# Shaping a minibinder against a dissimilatory sulphite reductase D domain

The surface this binder covers comprises one face of a helix, a pair of strands joined by a short loop, and a helical stretch near the end of the chain. It belongs to a dissimilatory sulphite reductase D domain-containing protein from Desulfobacterales, and the binder is a helical miniprotein of 82 residues. All structures and outcomes described here are computed, and no affinity has been measured.

Target sequence: MNEIQNKILSVMNDSSLKGKKRLSPIDLGKKLDLAQRELRYEVKSLINQQKLAYWHSGSGTYLMLIKDYNSLNKIEESNG

Starting binder: QKLLRRLKKIIKKEVQKEAGPKLSNLQKNTLIQMAVIVAEDPDAEDFFTEKDFENNFGPQKRAALRIYRRILRIIRRVKRQQ

In silico complex, binder last:
Amino acid sequence: MNEIQNKILSVMNDSSLKGKKRLSPIDLGKKLDLAQRELRYEVKSLINQQKLAYWHSGSGTYLMLIKDYNSLNKIEESNG
Amino acid sequence: QKLLRRLKKIIKKEVQKEAGPKLSNLQKNTLIQMAVIVAEDPDAEDFFTEKDFENNFGPQKRAALRIYRRILRIIRRVKRQQ
């Protein structure tokens, strides 16, 4: 896993610890000072590695850590 | 952009309709985003390879590819109407 991917996961994890489990790719790119096309390649790799998940709500697109995504599904299973 | 917002809604609706119980929610979300990326940037049409589909969909790779290709045709049709 390269340094950009490590930075992506670090930002996502820090945000998750603060209670913000979902970040838009636009916000993530701003935090990392990355163009969206460059971010797209790294995000694809992280999704292939099952470290990130997409979340879609209405017209919005967000990224989540896979552990946060799985916690959401667990809550739904347990009458969440 | 009004067109992109319309395409995103169409893509989400089409994946929910066509995937049914075959794809998990995670897989549906991945497939939606693959199509959205191409809708936003048509030069990205070859960005997702068969290996990416294998990694993300496993045994459901062929079903996911079929749905993805259908959605690309819909995107092209909608864009021609604009």
């Amino acid at each position: 896993m390269n340094e950009i991917q490590n930075k992506i996961l670090s930002v996502m994890n820090d945000s998750s610890l603060k209670g913000k489990k979902r970040l838009s790719p636009i916000d993530l790119g701003k935090k990392l000072d990355l163009a969206q096309r460059e971010l797209r390649y790294e995000v694809k790799s992280l999704i292939n590695q099952q470290k990130l998940a997409y979340w879609h709500s209405g017209s919005g697109t967000y990224l989540m850590l896979i552990k946060d995504y799985n916690s959401l599904n667990k809550i739904e299973e347990s009458n969440g | 952009q009004k067109l992109l917002r319309r395409l995103k809604k169409i893509i989400k609706k089409e994946v929910q309709k066509e995937a049914g119980p075959k794809l998990s929610n995670l897989q549906k979300n991945t497939l939606i985003q693959m199509a959205v990326i191409v809708a936003e940037d048509p030069d990205a049409e070859d960005f997702f390879t068969e290996k990416d589909f294998e990694n993300n969909f496993g045994p459901q790779k062929r079903a996911a590819l079929r749905i993805y290709r259908r959605i690309l045709r819909i995107i092209r049709r909608v864009k021609r109407q604009q």

In the starting model, the binder's first helix lies beside the target loop around Gly58. Its second helix crosses target Tyr54 and His56, reaching Tyr69 at one end and Arg40 at the other. The following loop and third helix meet the target helix bearing Arg40, Tyr41, Lys44 and Asn48. Each variant is built on the running best, initially the starting binder, and compared with it.

## 1. Lys8→Ala

Lys8→Ala pushes predicted binding sharply downward. Lys8, in the binder's first helix, only grazes target Ser59, yet the alanine variant cannot be placed on the target with confidence. So slight a contact does not explain so large a loss, and the starting binder stands.

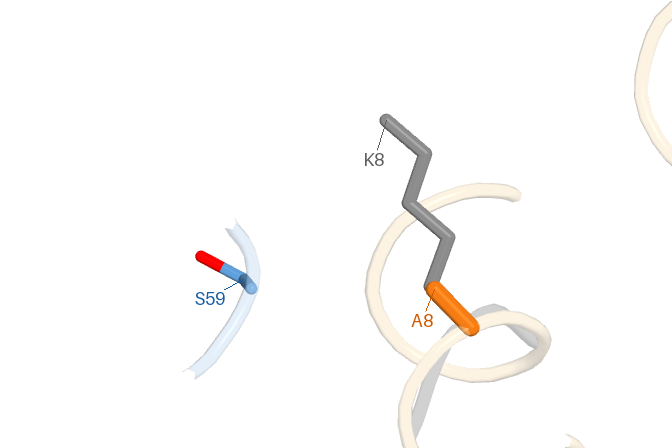
Lys8→Ala laid onto the earlier pose, with the old side chain in gray, the new one in orange and target Ser59 in blue. Dashes in these pictures mark polar contacts in a single prediction; a bond that most other predictions lack is treated as absent in the text.

## 2. Asp52→Glu

In the Asp52→Glu mutant, modelled binding is diminished. Asp52, in the binder's third helix, rests against target Lys44, forms a salt bridge with it and hydrogen-bonds to target Asn48. Glutamate keeps the charge but yields no reliable arrangement of the complex, perhaps because its extra methylene carries the carboxylate beyond the point where it can serve both partners. Aspartate stays.

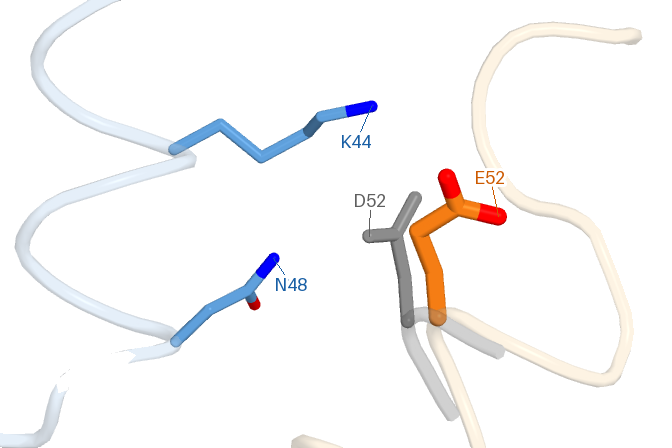
Asp52→Glu laid onto the earlier pose, beside target Lys44 and Asn48.

## 3. Gln33→Ala

If Gln33→Ala is made in this binder, predicted binding goes up. Gln33, in the second helix, lies against target Tyr54 and His56, whereas alanine touches only Tyr54. Binder Ile37 now also reaches Tyr54, while binder Leu26 loses its contact with target Ala53. The smaller side chain plausibly lets the helix settle more closely on the tyrosine ring. This variant becomes the running best.

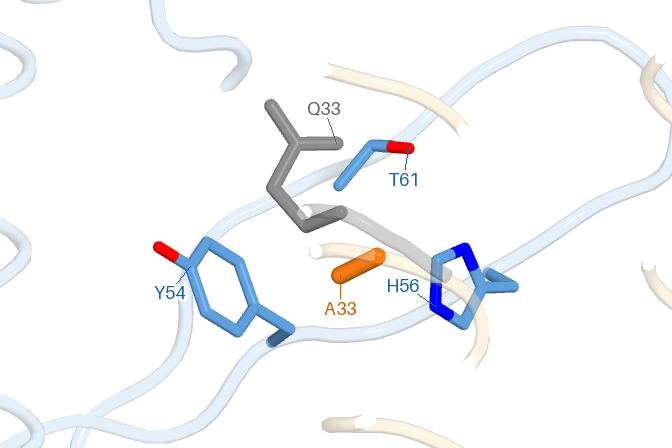
Gln33→Ala with target Tyr54, His56 and Thr61.

## 4. Asp41→Phe and Asp52→Asn

Against the running best, Asp41→Phe with Asp52→Asn is predicted to bind far more weakly. Binder Asp41, in the loop, pairs with target Arg40, as Asp52 does with target Lys44. The variant lacks both negative charges and has no dependable bound position. Losing two salt bridges is a likely cause, though the share of each is unknown, and neither substitution is kept.

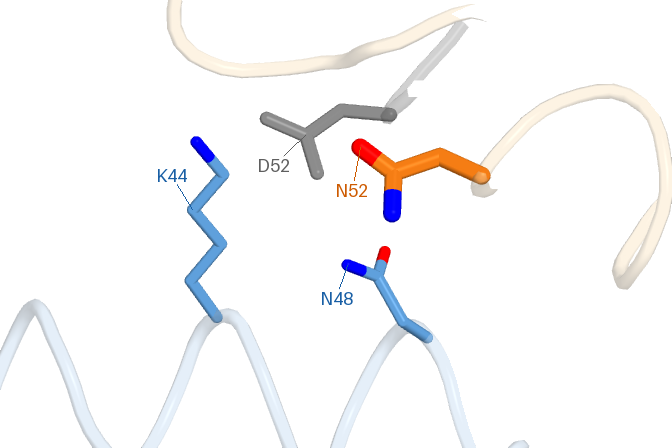
Asp52→Asn with target Lys44 and Asn48.

## 5. Ala44→Ser and Phe47→Tyr

Together, Ala44→Ser and Phe47→Tyr drive computed binding steeply downward. In the binder's loop, Ala44 brushes target Arg40, while Phe47 nestles among target Arg40, Tyr41 and Lys44. Each substitution adds a hydroxyl, which may be costly to bury without a partner. The variant's placement is too uncertain to show this, and the two effects cannot be separated. Both changes are dropped.

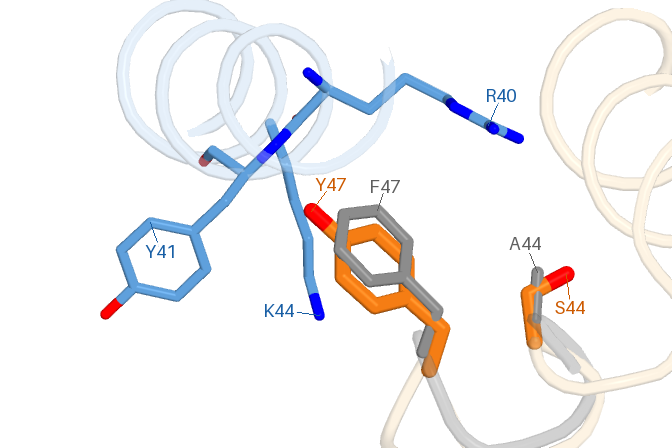
Phe47→Tyr and Ala44→Ser with target Arg40, Tyr41 and Lys44.

## 6. Ile32→Gly

In the Ile32→Gly mutant, predicted binding is essentially preserved. Ile32, in the binder's second helix, leans on target His56, which glycine scarcely reaches. That packing appears dispensable, and the usual cost of glycine in a helix is not evident either. With no clear gain, the running best keeps isoleucine.

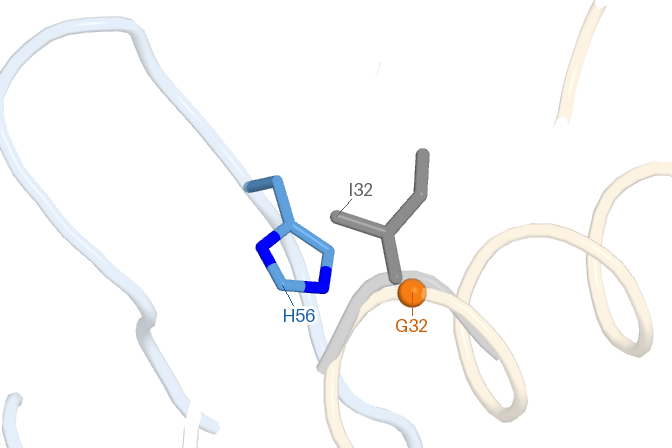
Ile32→Gly beside target His56.

## 7. Ile37→Gly

If Ile37→Gly is introduced, expected binding goes down. Ile37, further along the same binder helix, spans target Arg40 and Tyr54, linking the target's helix and strand surfaces. With glycine, no well-defined complex emerges. The loss probably reflects the missing nonpolar bulk, possibly compounded by a looser helix, and Ile37 is retained.

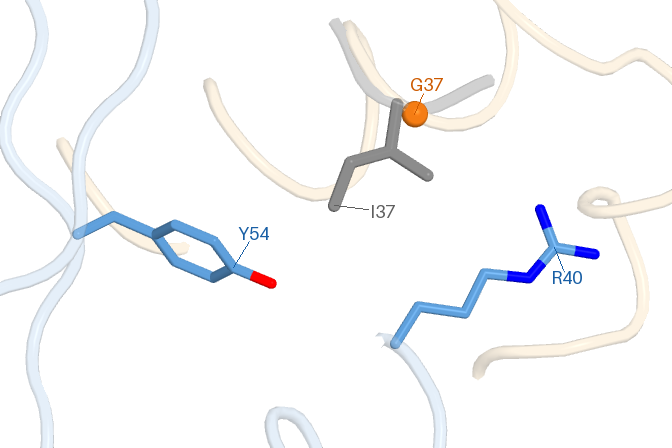
Ile37→Gly with target Arg40 and Tyr54.

## 8. Lys8→Asn

Compared with the running best, Lys8→Asn gives stronger predicted binding. The lysine merely skims target Ser59 and Gly60, whereas asparagine sits against target His56. Elsewhere, binder Asn55 gains contact with target Asn48. Since alanine fares badly here, shortening alone is an unlikely explanation, and a compact polar group that can still reach the target seems to suit the site. Asn8 is carried forward.

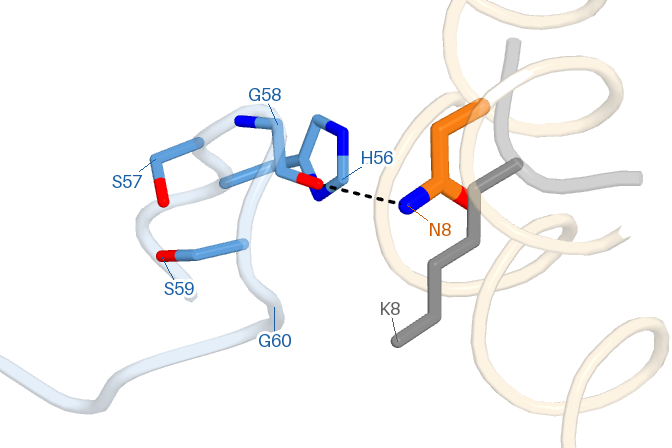
Lys8→Asn beside the target segment from His56 to Gly60.

## 9. Ala33→Tyr and Phe47→Asp

Ala33→Tyr combined with Phe47→Asp pushes modelled binding far downward, leaving the binder without a credible placement. Tyrosine may crowd target Tyr54 where alanine fits, and aspartate removes the ring that lies against target Arg40, Tyr41 and Lys44. Either could be responsible, and the nearby positive charges evidently do not rescue the pair. The running best is unchanged.

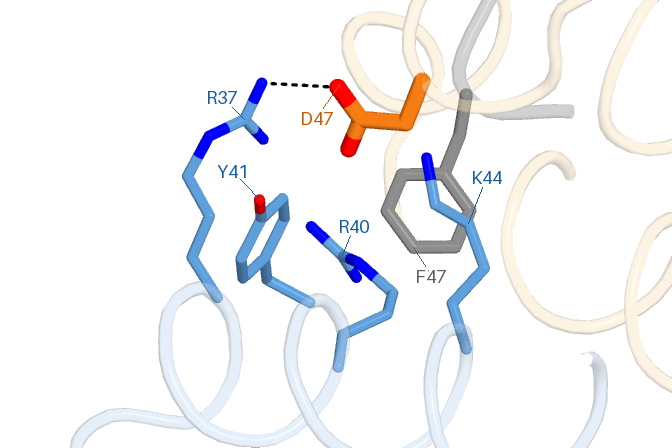
Phe47→Asp with target Arg37, Arg40, Tyr41 and Lys44.

## 10. Val36→Asn

In the Val36→Asn mutant, computed binding is roughly maintained. Val36, in the binder's second helix, touches target His56. Asparagine keeps that contact and adds a hydrogen bond, and binder Asn8 also gains one to the same histidine. These bonds may only repay the cost of stripping water from the polar groups. Valine remains in place.

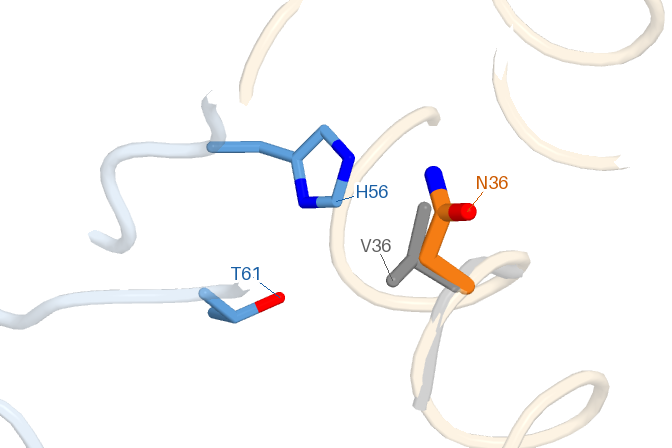
Val36→Asn with target His56 and Thr61.

## 11. Asn56→His

If Asn56→His is made in the binder's third helix, predicted binding falls markedly. Histidine preserves the hydrogen bond to target Asn48 and adds packing against target Ile47. However, binder Val36 parts from target His56, and binder Asn55 from target Asn48. The larger ring may shift the binder as a whole, so that a local gain costs contacts elsewhere. The substitution is discarded.

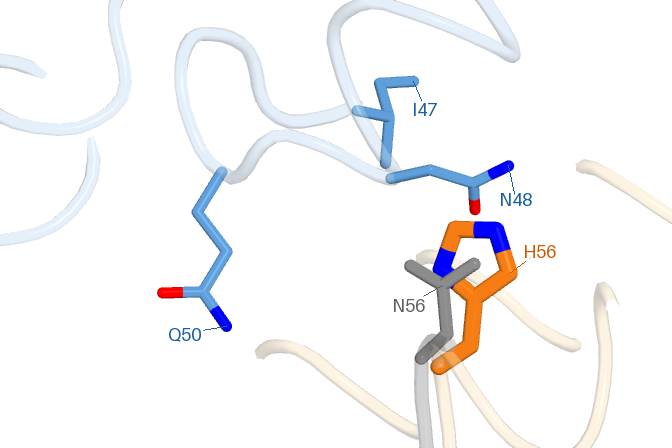
Binder Asn56→His with target Ile47, Asn48 and Gln50.

## 12. Asp52→Tyr

Relative to the running best, Asp52→Tyr is expected to bind much more weakly. Tyrosine cannot reproduce the aspartate's salt bridge to target Lys44, and its ring is probably too large for the position beside target Asn48. No trustworthy complex is obtained. Taken with the glutamate result, this suggests that short reach matters here, most likely along with charge. Asp52 is kept.

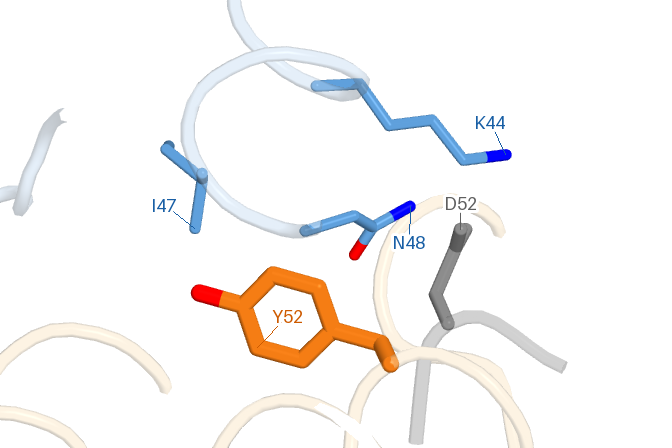
Asp52→Tyr with target Lys44, Ile47 and Asn48.

## 13. Leu26→Lys and Asp52→Asn

Leu26→Lys with Asp52→Asn sends predicted binding sharply downward, and the bound arrangement becomes uncertain. Leu26, early in the binder's second helix, covers target Ile66 and Tyr69, a largely nonpolar patch unlikely to welcome a charge. Asparagine at binder position 52 meanwhile gives up the salt bridge to target Lys44. Neither change is tested alone, so the loss belongs to the pair, which is set aside.

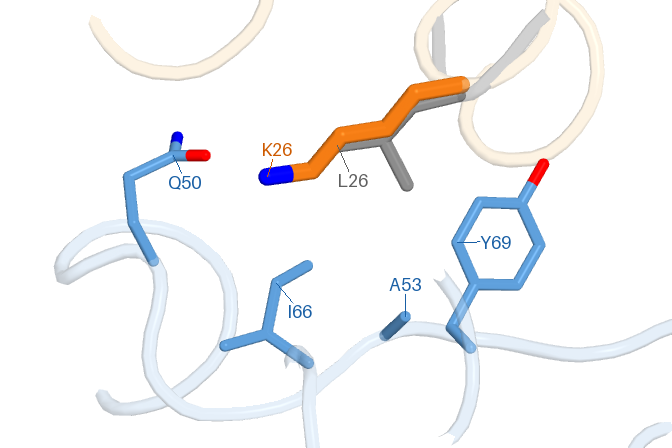
Leu26→Lys laid onto the earlier pose, with target Gln50, Ala53, Ile66 and Tyr69.

## 14. Phe47→Leu

In the Phe47→Leu mutant, modelled binding is reduced. Leucine meets the same target residues, Arg40, Tyr41 and Lys44, and its backbone still hydrogen-bonds to Lys44, so the contacts alone do not explain the decline. A broad, flat ring may fill this site more fully than a branched aliphatic chain. Phenylalanine stays.

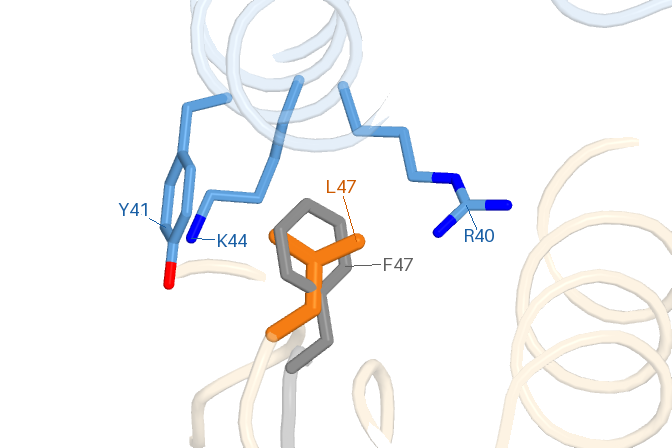
Phe47→Leu with target Arg40, Tyr41 and Lys44.

## 15. Lys9→Arg and Ile32→Gly

If Lys9→Arg and Ile32→Gly are made together, predicted binding rises. Lys9, in the binder's first helix, has no persistent target contact, while arginine just reaches target Gly58. Gly32 again gives up most of the packing against target His56. Binder Ile11 now meets that histidine, and binder Asn8 trades its packing there for a hydrogen bond while settling against Gly58. Binder Asn55 loses contact with target Asn48.

The first helix thus appears to engage the target more closely. Ile32→Gly alone is neutral in an earlier background containing Lys8, so the gain could arise from arginine, from the pair, or from their interplay with Asn8. Both substitutions enter the running best.

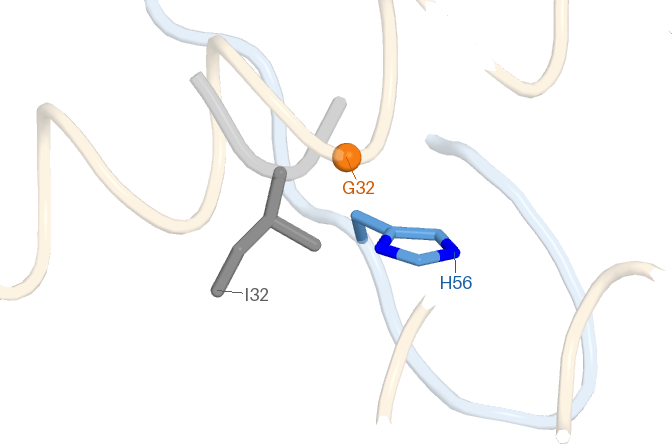
Ile32→Gly next to target His56.

## 16. Asn8→Phe and Asn29→Leu

Set against the running best, Asn8→Phe with Asn29→Leu is far weaker in computed binding. Binder Asn8 hydrogen-bonds to target His56. Asn29, in the binder's second helix, lies against target Trp55 and bonds to both the His56 backbone and target Tyr69. The nonpolar replacements cannot make these side-chain hydrogen bonds, which may be why no convincing complex forms. Their separate effects are unresolved, and neither is adopted.

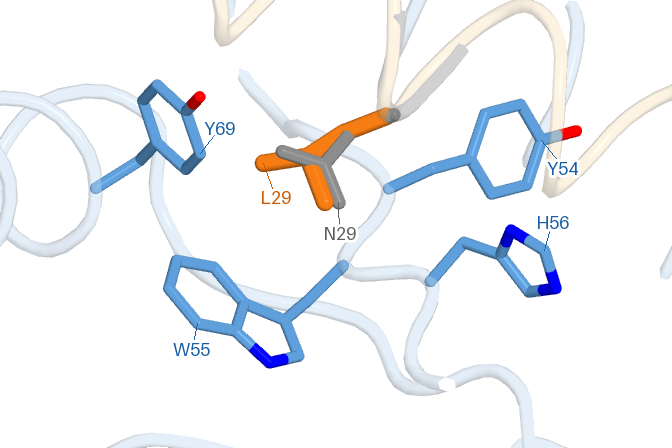
Asn29→Leu laid onto the earlier pose, with target Tyr54, Trp55, His56 and Tyr69.

## 17. Asn29→His

Asn29→His pushes predicted binding upward. Histidine retains the contact with target Trp55 and the hydrogen bond to the backbone of target His56, but rests against target Tyr69 where asparagine bonds to it. The backbone of binder Asn25 also loses its bond to Tyr69. The imidazole plausibly suits this site because it offers a ring to two aromatic neighbours while still satisfying the strand backbone. His29 is kept.

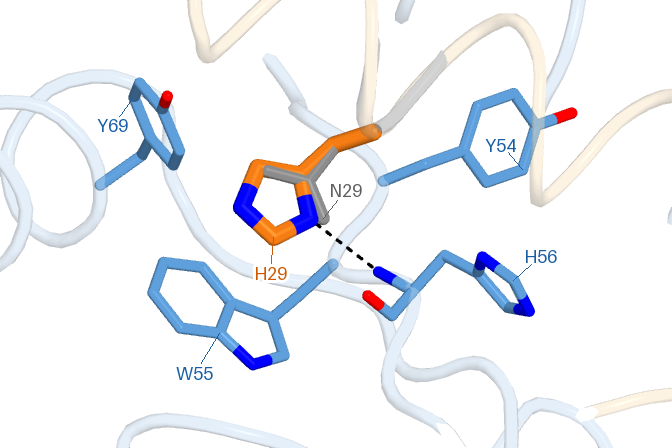
Asn29→His with target Tyr54, Trp55, His56 and Tyr69.

## The resulting design and what the target favors

The best design overall is variant 17, which carries Lys8→Asn, Lys9→Arg, Asn29→His, Ile32→Gly and Gln33→Ala. Its interface is modelled with confidence, and its predicted binding is far better than that of the starting binder.

Final binder: QKLLRRLNRIIKKEVQKEAGPKLSNLQKHTLGAMAVIVAEDPDAEDFFTEKDFENNFGPQKRAALRIYRRILRIIRRVKRQQ

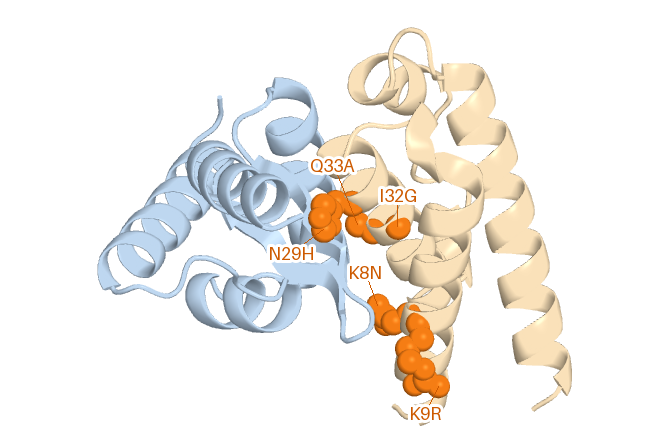
The whole final complex, with the target in pale blue, the binder in pale orange and the side chains that differ from the start as orange spheres.

Along the target helix from Arg40 to Asn48, the predictions favor a close match of charge and shape. Binder position 52 does best with aspartate, which serves both target Lys44 and Asn48, while binder Asp41 pairs with target Arg40, although its contribution is not isolated. Binder position 47 favors phenylalanine, position 37 a substantial nonpolar side chain such as isoleucine, and position 56 asparagine over the bulkier histidine.

The predicted gains lie around target Tyr54 to Gly58 and the neighbouring Tyr69. Here the models favor a binder with a small residue at 33, a compact polar one at 8 and a hydrogen-bonding ring at 29, together with the pairing of Arg9 and Gly32. Binder Ile11, Lys12 and Val36 surround target His56, and binder Leu26 covers target Tyr69.

The predictions argue against enlarging binder Asp52 or Asn56, trimming Ile37 or Phe47, or placing alanine at position 8. They also disfavor removing both interface aspartates, or making positions 8 and 29 both nonpolar. An added contact is no guarantee of better predicted binding: this surface appears to reward side chains that fit their own site while leaving the binder well seated across the rest.